# Nanobody replacements against a DUF2188 domain-containing protein

The target is a DUF2188 domain-containing protein from Fibrella aestuarina.

Target sequence: MRQKVYTVELFSSMQKWGIQLTDSDKRFPFFEFHPTQSEAVRLAREAAAVDQQKGIVARVVVKDEQGGPEQTYTYSLGT

Starting nanobody, numbered sequentially along the chain: EVQLQASGGGLVQPGGSLRLSCAASGISISTPAMSWYRQAPGKQREVVATIQTFDMKNYQDSVEGRFTISRDMAKNTVYLQMNSLKPEDTAVYFCNAEKFLRGALDYWGQGTQVTVSS

In silico complex, binder last:
Amino acid sequence: MRQKVYTVELFSSMQKWGIQLTDSDKRFPFFEFHPTQSEAVRLAREAAAVDQQKGIVARVVVKDEQGGPEQTYTYSLGT
Amino acid sequence: EVQLQASGGGLVQPGGSLRLSCAASGISISTPAMSWYRQAPGKQREVVATIQTFDMKNYQDSVEGRFTISRDMAKNTVYLQMNSLKPEDTAVYFCNAEKFLRGALDYWGQGTQVTVSS
Repeated sequence: MRQKVYTVELFSSMQKWGIQLTDSDKRFPFFEFHPTQSEAVRLAREAAAVDQQKGIVARVVVKDEQGGPEQTYTYSLGT
Repeated sequence: EVQLQASGGGLVQPGGSLRLSCAASGISISTPAMSWYRQAPGKQREVVATIQTFDMKNYQDSVEGRFTISRDMAKNTVYLQMNSLKPEDTAVYFCNAEKFLRGALDYWGQGTQVTVSS
């Protein structure tokens, strides 16, 4: 089963919020960077919702400014 | 129209070197993940190296230390420097541009043949 995890975390050295995509079909993680956590979360959730519509299980894992857990959104298939 | 044009392949002896080039047009190489893939006869296509924003680089274990991915923003071109070539590196090498958020894209170039043989 193909799965995607979008992890939103602060890259403090760059002062940017990164979205790390881990995709079970890909060997390497992918990254995109945004100025705010809220923008990164919004974009990751949009992507995860599209994945769900395509039959791909997705999660969005949001970390706080200290790297601790803040929120997880799950986009599972309807069963 | 987006085009990725791979070149620089050829025939080389074991231990030799080649530099592949992927010239991009219709897209900037600055934002997508730029990757080199290879496919040997009878095998599945596999990722060899990837370069992303902030020069984040990843390599397949079998080529790490021997291959170097790089890019020249002014020429909108990605390179793969291949040193210490082995017969098992023989394959068609492909350039790929991929983004995963908003307006996802996945573009592939034509392959360039690399043959490592005595």

All structures here are computed rather than measured, so every effect on binding is a prediction.

## Round 1: F100P

The replacement F100P, in the binder's CDR3, outperforms the starting design in silico and becomes the running best. Phenylalanine reaches across target Y6, I19, L21, F30, F31 and E32, whereas proline keeps only L21 and F30. Binder L101 picks up target Y6 and F30 but gives up L43 and its backbone hydrogen bond to E32, and binder E98 loses contact with target F30. Since the design improves despite these losses, proline may help by restricting the loop to a suitable shape.

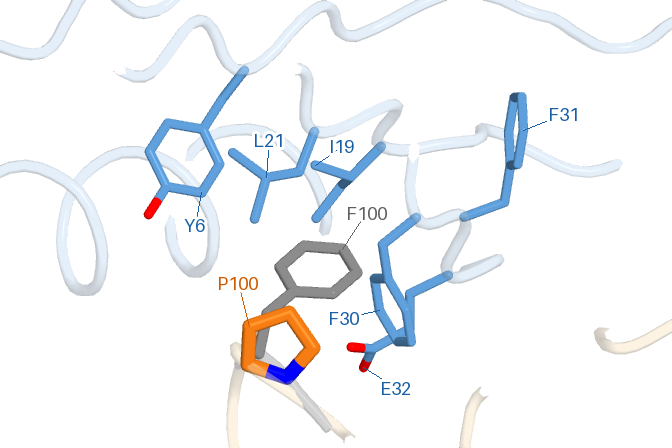
F100P beside target Y6, I19, L21, F30, F31 and E32, with the old side chain in gray, the new one in orange and target residues in blue. In every panel, a dashed line is a polar contact in that particular model; some don't hold up in repeat predictions, and the text doesn't count them.

## Round 2: T50V

T50V, in CDR2, is computed to be neutral and is not kept. Threonine only grazes target F28, while valine, with a methyl in place of the hydroxyl, rests against the ring. A nonpolar group suits an aromatic neighbor, but the closer contact brings no evident benefit.

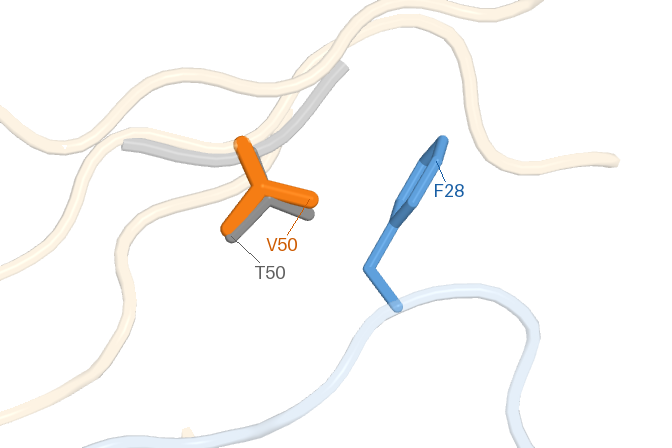
T50V with target F28.

## Round 3: Q52Y

For Q52Y, in CDR2, the predicted effect is strongly negative, and glutamine stays. Binder Q52 hydrogen bonds to the backbone of target P29 and F31 and lies against F30. The tyrosine variant cannot be placed reliably on the target, so its contacts are unknown. A bulky ring plausibly cannot reproduce the bonds of a slim amide that both donates and accepts.

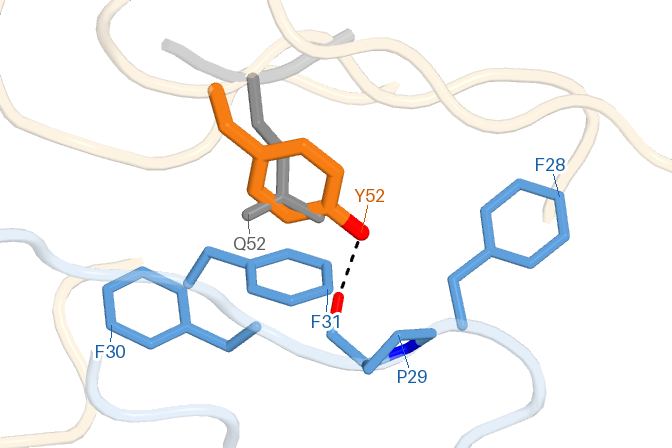
Q52Y with target F28, P29, F30 and F31.

## Round 4: K99R

K99R, in CDR3, is computed to be favorable and joins F100P in the running best. Lysine only skims target F30 and E32, while arginine settles against F30, a pairing that suits its flat guanidinium group. Binder R102 also gains contact and a salt bridge with target E32 and is no longer near the positive charge of target R42, although binder Q52 loses its contact with target F30. Part of the benefit may therefore be indirect, through better charge pairing further along the loop.

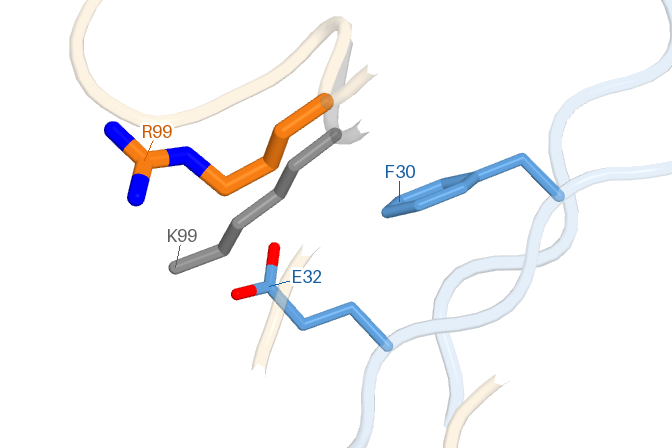
K99R with target F30 and E32.

## Round 5: A33V

The CDR1 replacement A33V underperforms the running best in silico and is dropped. Alanine and valine both sit against target F30, and binder T50 even gains contact with target F28. The contacts do not explain the decline, though a branched side chain may be too bulky for this spot.

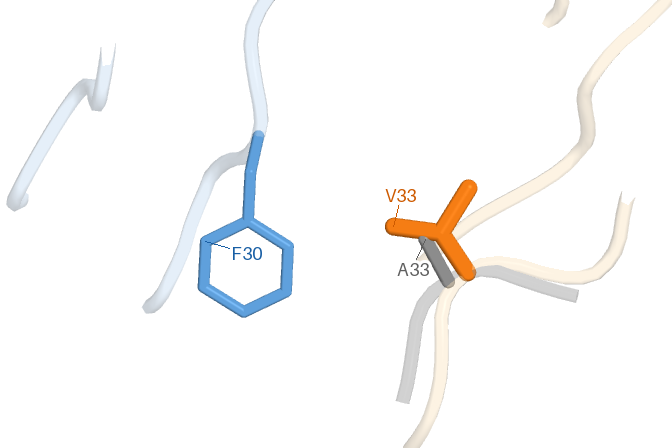
A33V with target F30.

## Round 6: F54Y+N58M

The predicted effect of F54Y+N58M, both in CDR2, is positive, and the pair is carried forward. Binder Y54 meets target M14 and F33, just as phenylalanine does. At binder position 58, asparagine contacts only target F28, whereas the longer, nonpolar methionine extends over F28, P29 and F31. Binder T50 now rests on target F28, and binder Q52 recovers target F30. The wider hydrophobic coverage is a plausible cause, but neither replacement is tested alone, so the credit belongs to the pair.

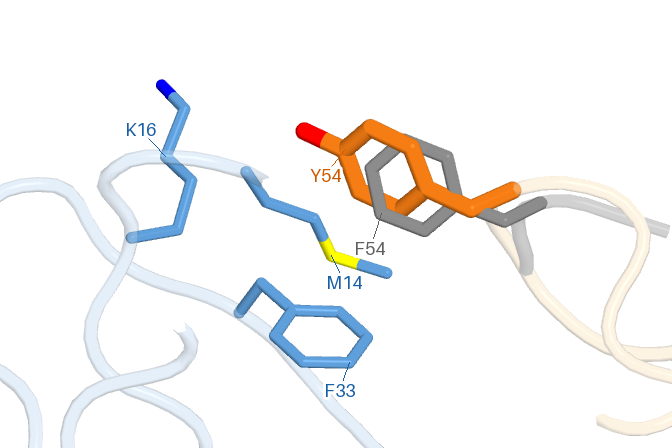
F54Y with target M14, K16 and F33.

## Round 7: Y59F

With Y59F, in CDR2, the design is level with the running best in silico, and tyrosine stays. Either ring makes only glancing contact with target F28, which suggests that the hydroxyl contributes little to the interface.

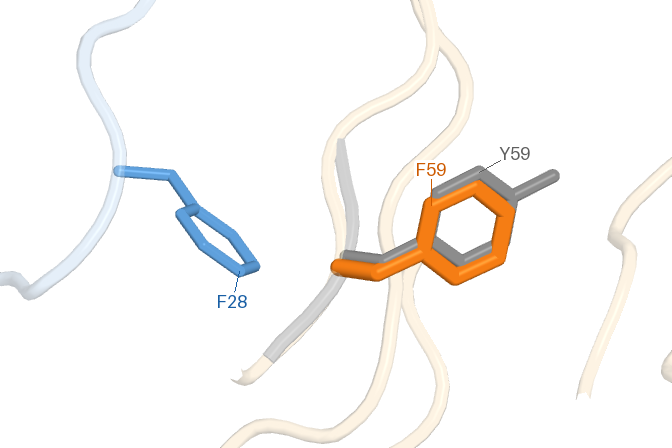
Y59F with target F28.

## Round 8: Y59L

Y59L has essentially no predicted effect and is not adopted. Leucine, like tyrosine, merely brushes target F28. With both phenylalanine and leucine tolerated, binder position 59 appears too peripheral for an aromatic ring to matter.

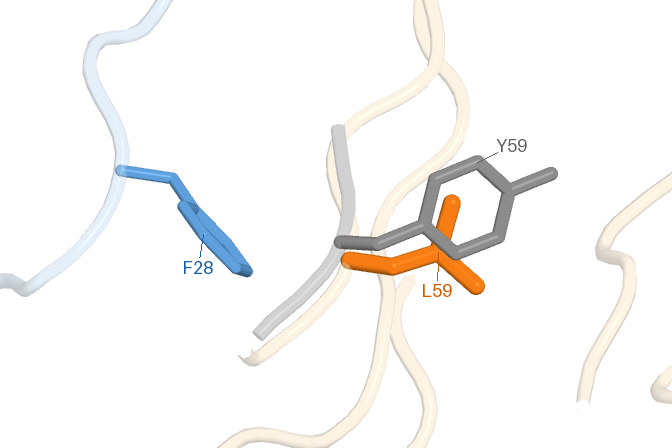
Y59L with target F28.

## Round 9: M56L

The CDR2 replacement M56L is computed to be neutral, so the running best keeps methionine. Both side chains lie against target F31 and F33. Being nonpolar and similar in size, they probably cover these rings about equally well.

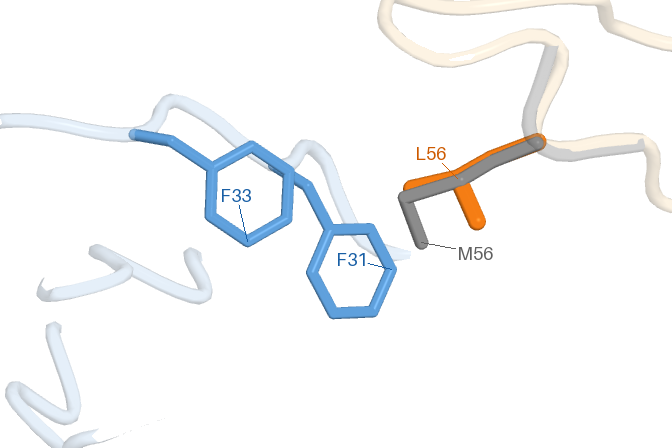
M56L with target F31 and F33.

## Round 10: M56Y

M56Y is computed to be unfavorable and is set aside. Methionine spans target F31 and F33, but tyrosine holds only F31, and binder M58 loses its own contact with that residue. A broad, rigid ring seems to fit less well here than methionine or leucine, even though the target surface is itself aromatic.

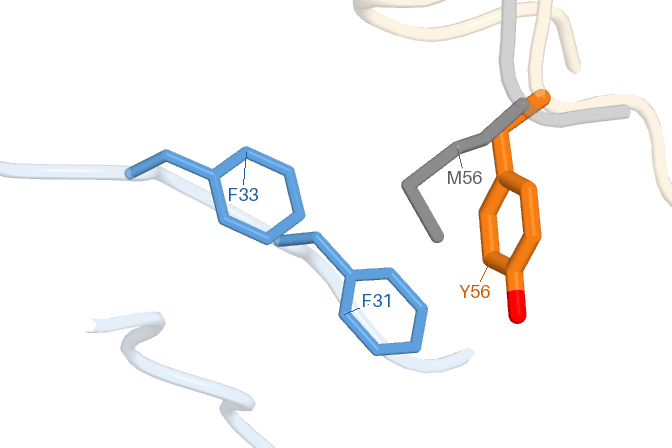
M56Y with target F31 and F33.

## Round 11: T31D

T31D, in CDR1, leaves the prediction about where it is, and threonine is retained. Threonine has only marginal contact with target F30, and aspartate finds no consistent partner. The new negative charge probably sits too far from the target to help or harm.

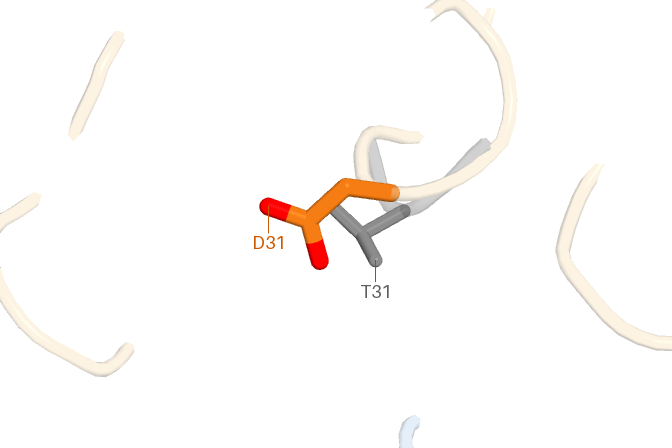
T31D, with no target residue close enough to be drawn.

## Round 12: M56R

In silico, M56R performs on a par with the running best, which stays unchanged. Arginine preserves the contacts with target F31 and F33, although binder T53 loses its hold on target F33. The flexible hydrocarbon stem of arginine may stand in for methionine. Taken with leucine and tyrosine, this suggests that an adaptable shape matters more than charge at binder position 56.

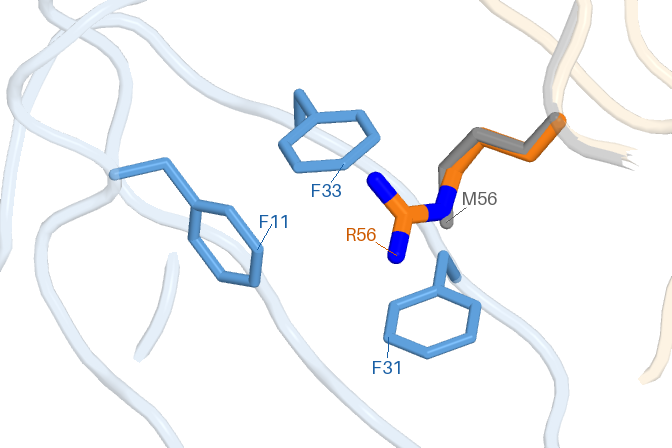
M56R with target F11, F31 and F33.

## Round 13: P100L

P100L, in CDR3, underperforms in silico by a wide margin, and proline remains. Leucine contacts the same target residues, L21 and F30, while binder R102 stops nestling against target E32. That loss alone seems small for so large a decline. Because proline also does better than phenylalanine, the likelier inference is that its constrained backbone supplies something that larger hydrophobic side chains cannot.

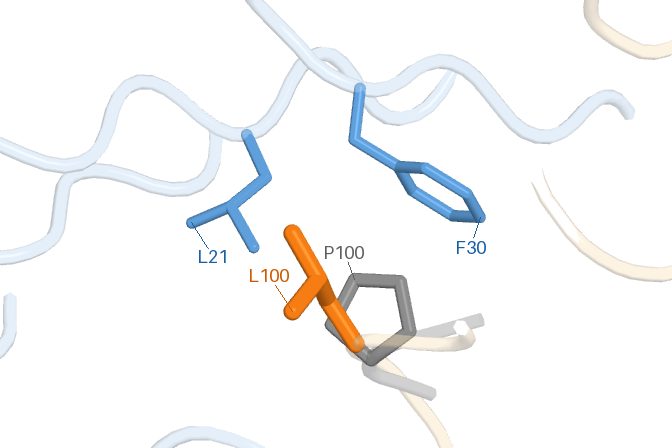
P100L with target L21 and F30.

## Round 14: A33G+T50P

For A33G+T50P, spanning CDR1 and CDR2, the predicted effect is negative, and neither replacement is kept. Without the alanine methyl, binder position 33 scarcely reaches target F30. Proline maintains threonine's contact with target F28, but binder T53 loses target F33. The missing methyl could be responsible, as could a proline disturbing the local backbone, and this round cannot separate them.

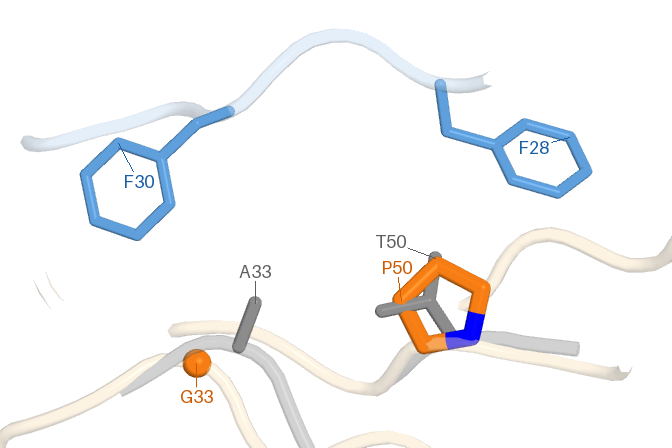
A33G+T50P with target F28 and F30.

## Round 15: L101Y

The predicted effect of L101Y, in CDR3, is neutral, so leucine stays. Leucine contacts target Y6, I19, F30 and E32. Tyrosine trades I19 for target L21 and A47 and adds a hydrogen bond to E32. Binder R99 gains a salt bridge with target E32, while binder R102 no longer lies snugly against that residue. The gains and losses may offset each other, so a new hydrogen bond is no guarantee of a better prediction.

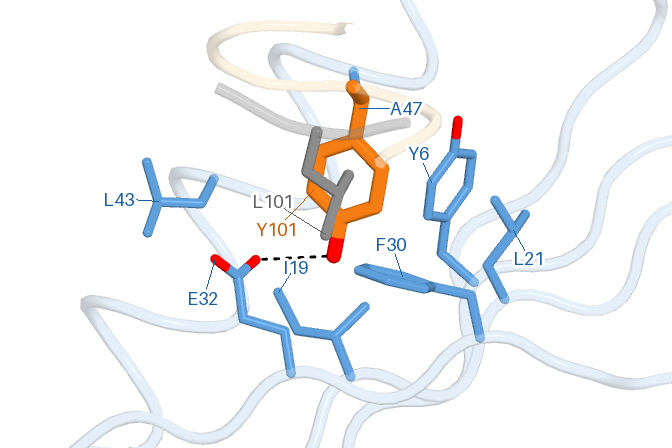
L101Y with target Y6, I19, L21, F30, E32, L43 and A47.

## Round 16: E98D

E98D, in CDR3, roughly matches the running best in silico and is not carried forward. The shorter aspartate preserves glutamate's salt bridge with target K26, so either acid appears to reach the lysine. Binder R99 also regains contact with target F30, which has lapsed in the running best since round 4, without evident benefit.

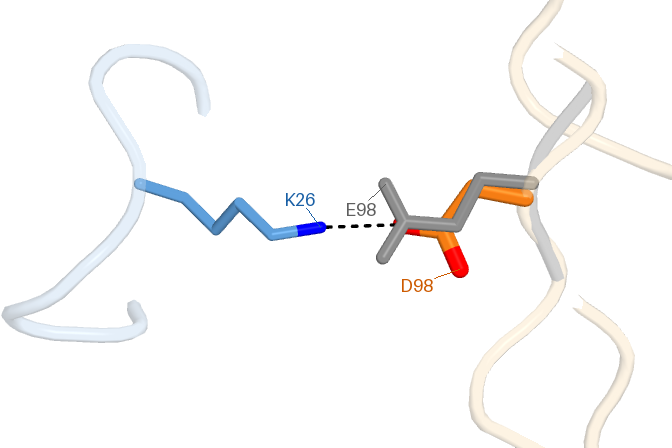
E98D with target K26.

## The final design

The overall best design carries F54Y+N58M+K99R+F100P. It outperforms the starting nanobody in silico by a large margin, and its interface is predicted with confidence.

Final sequence: EVQLQASGGGLVQPGGSLRLSCAASGISISTPAMSWYRQAPGKQREVVATIQTYDMKMYQDSVEGRFTISRDMAKNTVYLQMNSLKPEDTAVYFCNAERPLRGALDYWGQGTQVTVSS

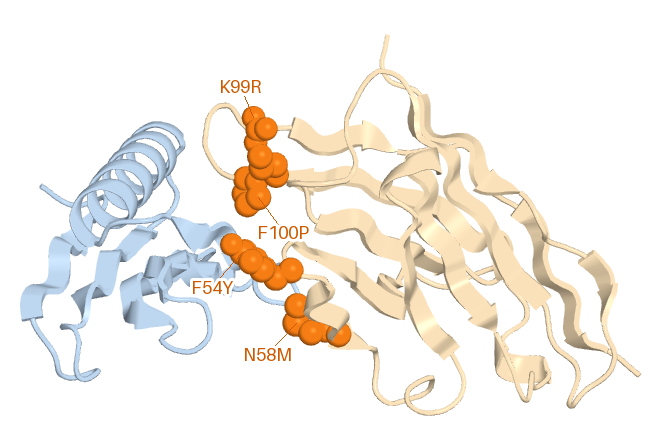
The whole final complex, with the target in pale blue, the binder in pale orange and the side chains that differ from the start as orange spheres.

## What this target wants from a binder

The predictions favor a binder that covers the target's aromatic stretch of F28, F30, F31 and F33 with well-fitted, largely nonpolar contacts. In CDR2, they favor glutamine at 52, which hydrogen bonds to the backbone of target P29 and F31. They also favor binder Y54 and M58 as a pair, the first against target M14 and F33 and the second across F28, P29 and F31. Binder position 56 accepts methionine, leucine or arginine, all nonaromatic chains that reach target F31 and F33. Alanine at binder position 33 suits target F30, and binder V47, T50 and T53 complete the surface over target R27, F28 and F33.

In CDR3, the predictions favor proline at 100 against target L21 and F30, arginine over lysine at 99, and leucine or tyrosine at 101 beside target Y6 and F30. Complementary charges flank these residues in the model, with an acid at binder position 98 for target K26 and binder R102 for target E32.

The replacements predicted to cost most are tyrosine at binder position 52 and leucine at 100. Valine at 33, tyrosine at 56 and the combination A33G+T50P are also best avoided, while the peripheral binder positions 31 and 59 offer no computed gain from the replacements tried.